# Shaping an antibody Fv against SepF

This site on SepF, a cell division protein from Marinitenerispora sediminis, posed a problem of mixed chemistry. Its largely helical surface set an arginine, an aspartate and a histidine beside aromatic and methionine side chains, so a binder had to cover nonpolar surface while finding partners for the polar groups it buried. Every structure and binding effect described here was computed, not measured.

Target sequence: MSITDAESLNSYHTLSQGDPAIRLTKALRYSPHDYQSAVSEISIRYREGRVISIDLSKMNPHQASRLVDFCSGMAAGSHGWIYRITDHAIIITPQG

Starting Fv: VH: EVQLQQSGAELVKPGASVKLSCKASGYTSNIQYIYWVKQRPGQGPEWIGEIMPIFGVAKFNEKFKSKATLTVDKSSSTAYIQLSSLTSEDSAVYYCSSDVPIDNGDFVAAYWGQGTTLTVSS VL: DVVMTQTPKFLLVSAGDRVTITCKASQSVGNYVAWYQQKPGQSPKLLIYYASTRYTGVPDRFTGSGYGTDFTFTISAVQAEDLAVYFCQQNYNLPLTFGGGTKLEIK

Residues are numbered sequentially along each chain. Each variant was built on the best design so far, the incumbent, and compared with it; changes were carried forward only where stated.

## CDR-H2 and the third loops

When leucine in place of heavy-chain Phe55 and isoleucine in place of heavy-chain Val57 were introduced, the modelled complex was weaker. In CDR-H2, the phenyl ring had covered target Phe70, Gly73 and Met74, whereas leucine reached only Gly73. Isoleucine still met target Asp69, so reduced nonpolar coverage seemed the likelier cause.

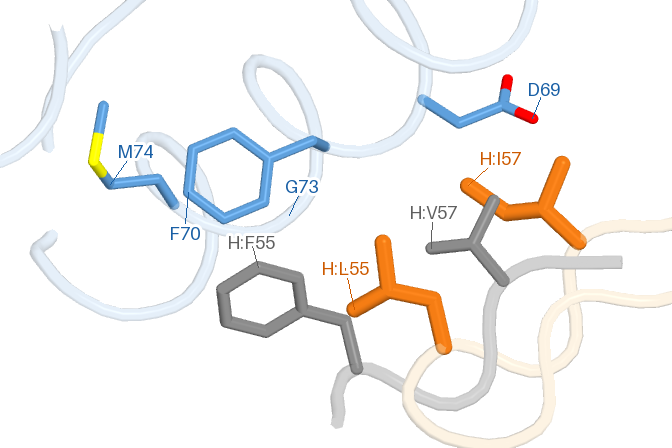
Leucine and isoleucine in place of heavy-chain Phe55 and Val57, near target Asp69, Phe70, Gly73 and Met74, with old side chains gray, new ones orange and target residues blue. Here and below, any dashes link polar atoms that lie close in one sampled model; the text follows the consensus of the predictions, so the two can differ.

The variant with tyrosine in place of heavy-chain Lys59 and tryptophan in place of heavy-chain Phe107 gave a large loss in predicted affinity. Lysine had formed a salt bridge with target Asp69, while phenylalanine, in CDR-H3, lay against target Tyr35 and Gln36. No reliable binding geometry emerged, leaving lost charge and added bulk as possible causes.

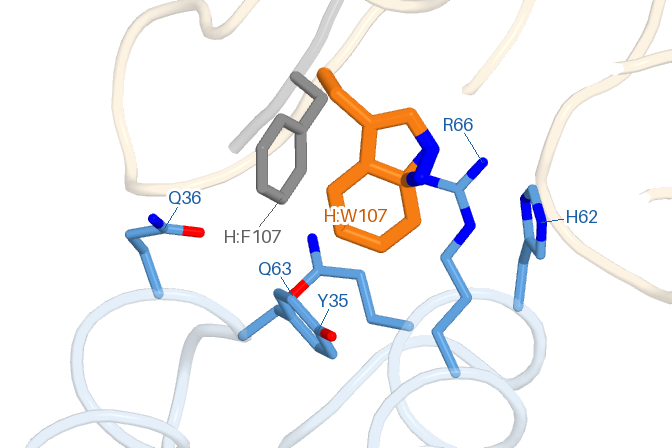
Tryptophan in place of heavy-chain Phe107, near target Tyr35 and Gln36.

According to the prediction, phenylalanine in place of heavy-chain Gly105 and leucine in place of light-chain Tyr92 made the binder far worse at holding the target. The original residues, in CDR-H3 and CDR-L3, had made backbone hydrogen bonds to target Gln36 and His62 respectively. The variant could not be placed with confidence, so the fate of those bonds was unknown.

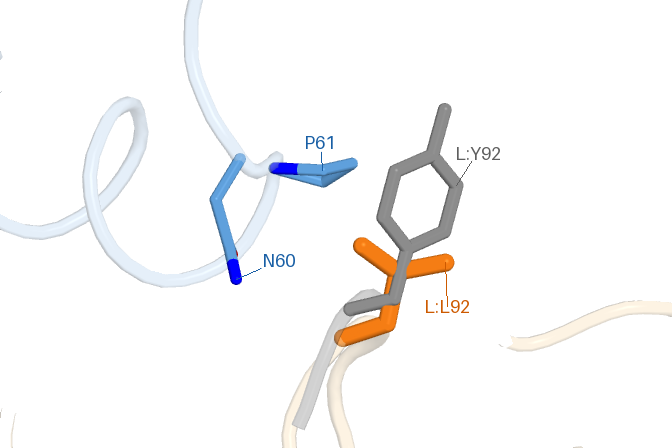
Leucine in place of light-chain Tyr92, near target Asn60 and Pro61.

With tyrosine in place of heavy-chain Gly105 and valine in place of light-chain Tyr92, the computed complex was weaker. Its geometry was again uncertain. Glycine's backbone freedom may have mattered, as may the light-chain ring that had rested on target Asn60 and Pro61.

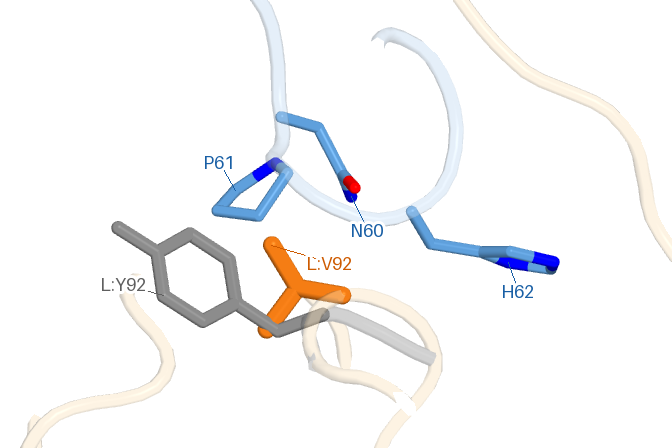
Valine in place of light-chain Tyr92, overlaid on the incumbent's pose near target Asn60, Pro61 and His62.

The variant with leucine in place of heavy-chain Phe55 and histidine in place of heavy-chain Gly105 lost predicted affinity. It gave up both the ring over target Phe70 and the glycine beside target Gln36, and yielded no dependable structure to explain the loss.

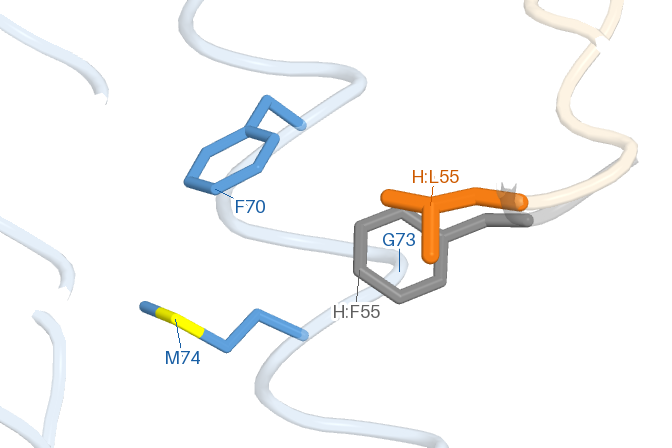
Leucine in place of heavy-chain Phe55, near target Phe70, Gly73 and Met74.

Arginine in place of heavy-chain Phe55 and serine in place of heavy-chain Asp99 were predicted to loosen the binder's hold greatly. The pose was unresolved, but the changes brought charge to a nonpolar contact and removed CDR-H3's salt bridge to target Arg66, both plausible penalties.

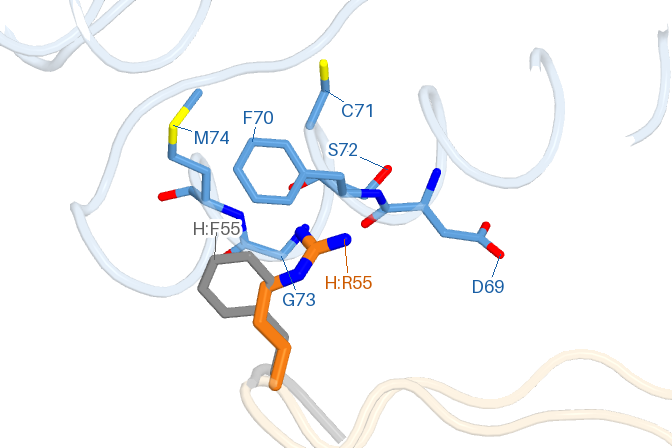
Arginine in place of heavy-chain Phe55, overlaid on the incumbent's pose near target Asp69, Phe70, Gly73 and Met74.

## Around target Tyr35 and Phe70

When isoleucine in place of heavy-chain Gln32 and tyrosine in place of heavy-chain Phe55 were introduced, the modelled complex was about as tight as before. Tyrosine preserved the ring's contacts, and isoleucine, in CDR-H1, settled against target Tyr35, which glutamine had only grazed. Any benefit may have been offset as heavy-chain Tyr33 left that same target residue and heavy-chain Glu50 approached the like charge of target Asp69.

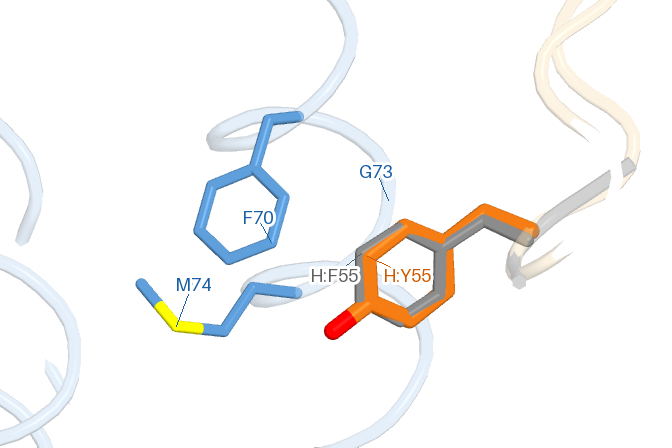
Tyrosine in place of heavy-chain Phe55, near target Phe70, Gly73 and Met74.

The variant with leucine in place of heavy-chain Met52 and isoleucine in place of light-chain Val33 gained predicted affinity and became the incumbent. Methionine had touched target Asp69 and Phe70; leucine met only Phe70, a natural partner for a hydrocarbon side chain. Heavy-chain Ile31 also gained a backbone hydrogen bond to target Tyr35. The CDR-L1 position made no lasting target contact before or after, though an indirect contribution remained possible.

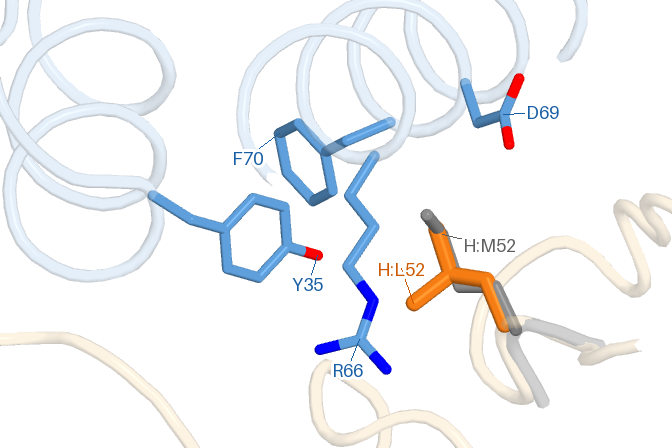
Leucine in place of heavy-chain Met52, near target Tyr35, Arg66, Asp69 and Phe70.

## Target His62 and the neighbouring charges

According to the prediction, tryptophan in place of heavy-chain Lys59 and histidine in place of light-chain Leu96 made the binder much worse at holding SepF. No trustworthy pose was found. Tryptophan could not reproduce the salt bridge to target Asp69, and histidine put a polar ring where a CDR-L3 leucine had cushioned target His62.

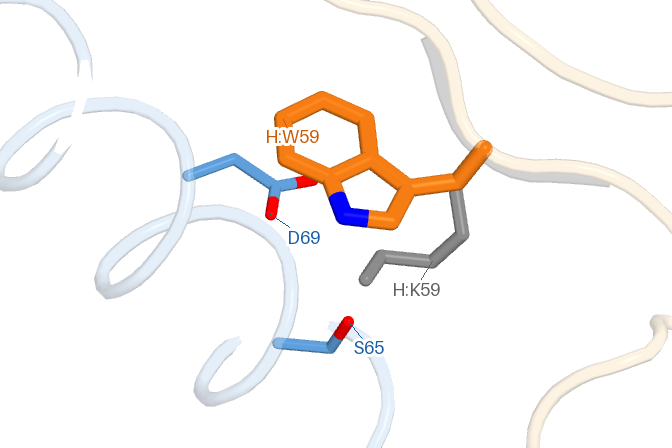
Tryptophan in place of heavy-chain Lys59, overlaid on the incumbent's pose near target Ser65 and Asp69.

With methionine in place of heavy-chain Phe55 and phenylalanine in place of light-chain Leu94, the computed complex was far weaker. Methionine still covered target Phe70, Gly73 and Met74. However, the new CDR-L3 ring only brushed target His62, where leucine had fitted closely, and heavy-chain Glu50 lost its packing there too. A disturbed histidine site was one plausible explanation.

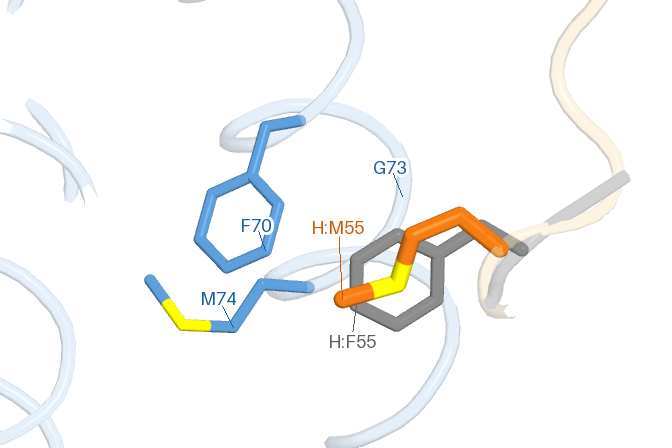
Methionine in place of heavy-chain Phe55, near target Phe70, Gly73 and Met74.

The variant with methionine in place of heavy-chain Ile31 and tryptophan in place of light-chain Leu96 showed a steep fall in predicted affinity. Isoleucine had contacted target Tyr35 and Val39, and leucine target His62. Tryptophan may have crowded the histidine, but the structure was too uncertain to tell.

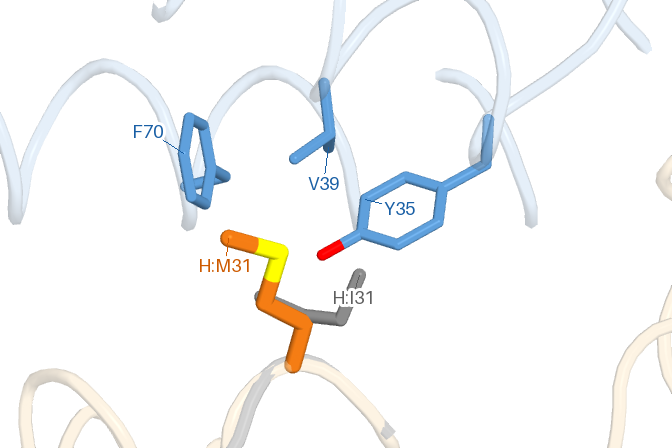
Methionine in place of heavy-chain Ile31, near target Tyr35, Val39 and Phe70.

Histidine in place of heavy-chain Asp99 and glycine in place of heavy-chain Asp106 were predicted to weaken the binder's hold. The salt bridge to target Arg66 became a hydrogen bond, and glycine gave up aspartate's hydrogen bond and packing with target Gln63. Either loss from CDR-H3 could have contributed.

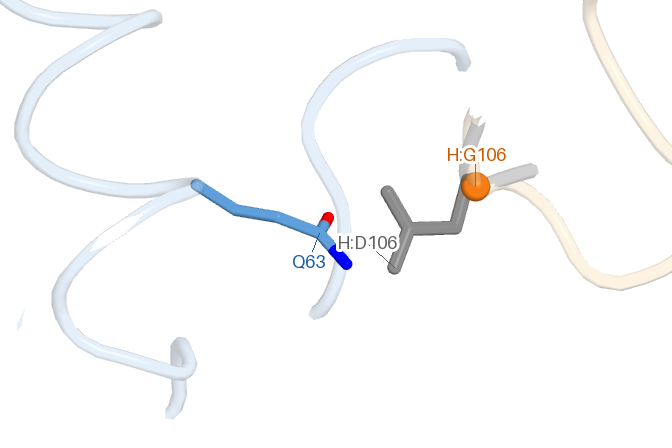
Glycine in place of heavy-chain Asp106, near target Gln63.

When phenylalanine in place of heavy-chain Pro101 and aspartate in place of light-chain Asn91 were introduced, predicted binding was essentially no different. The ring lay against target Tyr35 and Gln36, where proline had made little contact, and aspartate kept the hydrogen bond to target His62. Heavy-chain Asp106 lost its hydrogen bond to target Gln63, perhaps cancelling the extra packing.

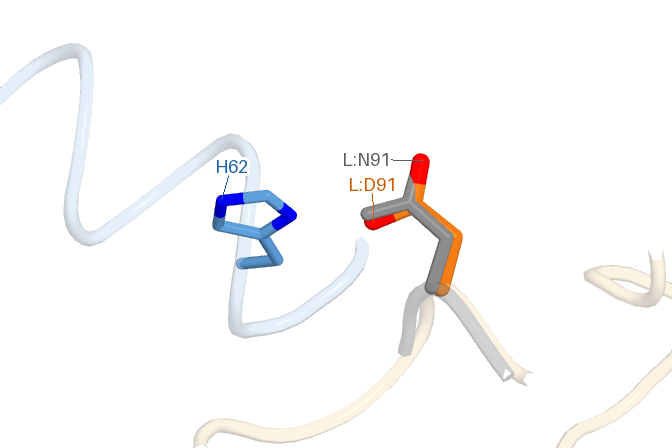
Aspartate in place of light-chain Asn91, near target His62.

## From target Asp69 across to Gln36 and His62

The variant with leucine in place of heavy-chain Val57 and glutamine in place of light-chain Asn93 roughly matched the incumbent's predicted affinity. Leucine sat more loosely on target Asp69 than valine had, while glutamine stayed peripheral, skimming target Pro61 and His62. Some contacts elsewhere lapsed, so the structure did not readily explain the parity.

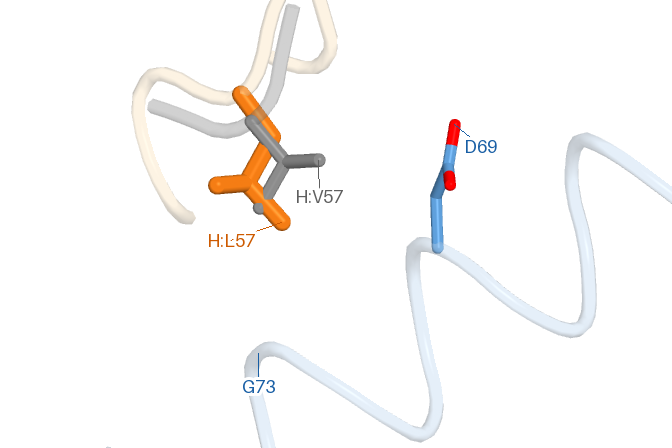
Leucine in place of heavy-chain Val57, near target Asp69 and Gly73.

According to the prediction, proline in place of heavy-chain Val57 and lysine in place of heavy-chain Gly105 left the binder far worse at holding the target. Proline lost touch with target Asp69, lysine lacked glycine's backbone bond to target Gln36, and heavy-chain Ile31 lost its bond to target Tyr35. Both changes restricted backbone freedom and may have distorted their loops.

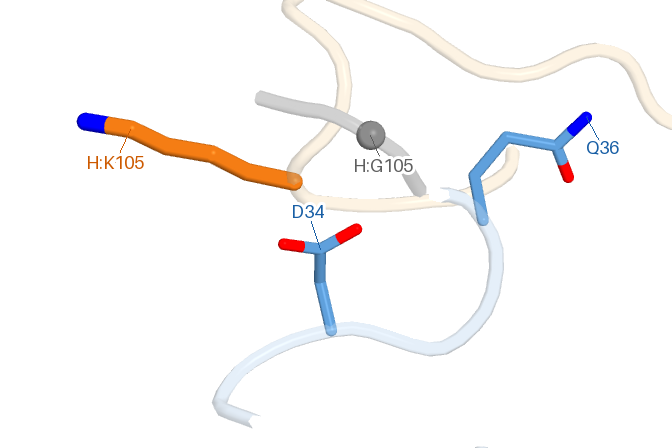
Lysine in place of heavy-chain Gly105, near target Asp34 and Gln36.

With tyrosine in place of heavy-chain Phe55 and isoleucine in place of heavy-chain Val57, the modelled complex was tighter, and both changes were kept. Tyrosine still covered target Phe70, Gly73 and Met74, and isoleucine still met target Asp69, so the contacts alone did not explain the gain. The same isoleucine had accompanied leucine in an earlier loss, suggesting that the ring mattered, although the backgrounds differed.

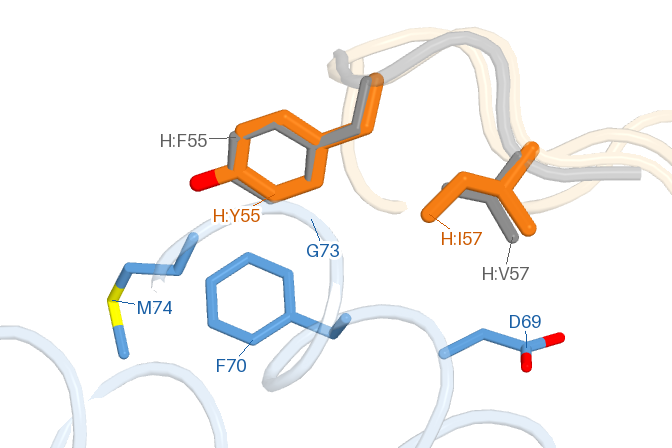
Tyrosine and isoleucine in place of heavy-chain Phe55 and Val57, near target Asp69, Phe70, Gly73 and Met74.

The variant with glycine in place of heavy-chain Ile31 and methionine in place of light-chain Leu94 brought a gain in predicted affinity and became the incumbent. Glycine surrendered packing on target Val39 but kept the backbone bond to target Tyr35, while flexible methionine maintained contact with target His62. The backbones of heavy-chain Ile102 and Gly105 gained hydrogen bonds to target Gln36. This suggested a better-seated CDR-H3, even though heavy-chain Asp106 drew near the like charge of target Asp34.

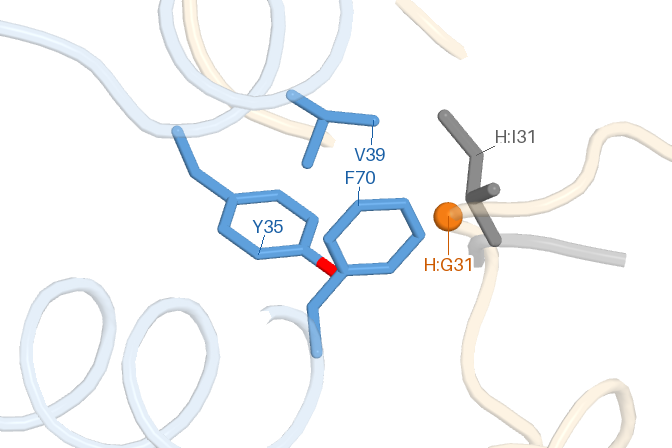
Glycine in place of heavy-chain Ile31, near target Tyr35, Val39 and Phe70.

Phenylalanine in place of heavy-chain Ser29 and histidine in place of light-chain Asn91 were predicted to make the binder's hold much poorer. The CDR-H1 position had no stable target contact in either form. Histidine lost asparagine's hydrogen bonds to target Asn60 and His62, making it the likelier cause, though heavy-chain Gly31 and Ile102 lost their backbone bonds as well.

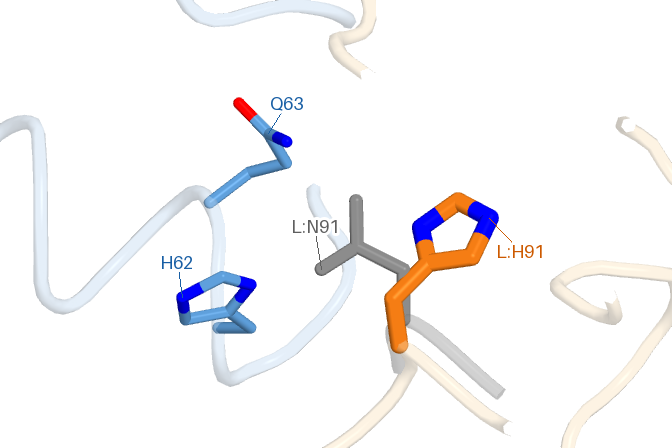
Histidine in place of light-chain Asn91, near target His62 and Gln63.

## The whole interface

The best design carried heavy-chain Gly31, Leu52, Tyr55 and Ile57 with light-chain Ile33 and Met94. It was predicted to bind far better than the starting Fv, with a confidently modelled interface.

Its sequence: VH: EVQLQQSGAELVKPGASVKLSCKASGYTSNGQYIYWVKQRPGQGPEWIGEILPIYGIAKFNEKFKSKATLTVDKSSSTAYIQLSSLTSEDSAVYYCSSDVPIDNGDFVAAYWGQGTTLTVSS VL: DVVMTQTPKFLLVSAGDRVTITCKASQSVGNYIAWYQQKPGQSPKLLIYYASTRYTGVPDRFTGSGYGTDFTFTISAVQAEDLAVYFCQQNYNMPLTFGGGTKLEIK

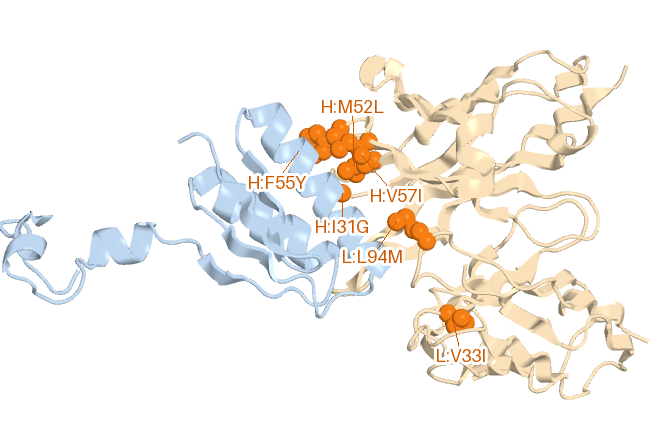
The final complex, with SepF pale blue, the Fv pale orange and side chains that differ from the start as orange spheres.

Because changes came in pairs, preferences at single positions remained inferences. On the heavy chain, the predictions favored an aromatic ring at 55 over target Phe70, Gly73 and Met74, supported by branched aliphatic residues at 52 and 57. The favored designs kept heavy-chain Glu50 and Asp99 opposite target Arg66, heavy-chain Lys59 opposite target Asp69, and an aromatic heavy-chain Phe107 beside target Tyr35. Glycines at heavy-chain 31 and 105 suited backbone bonding to target Tyr35 and Gln36.

Around target His62, the predictions favored a small hydrogen-bonding side chain at light-chain 91, tyrosine at 92, and nonaromatic hydrophobic residues at 94 and 96. They disfavored variants that put rings at light-chain 91, 94 or 96, removed a salt bridge, or placed a bulky side chain at heavy-chain 105.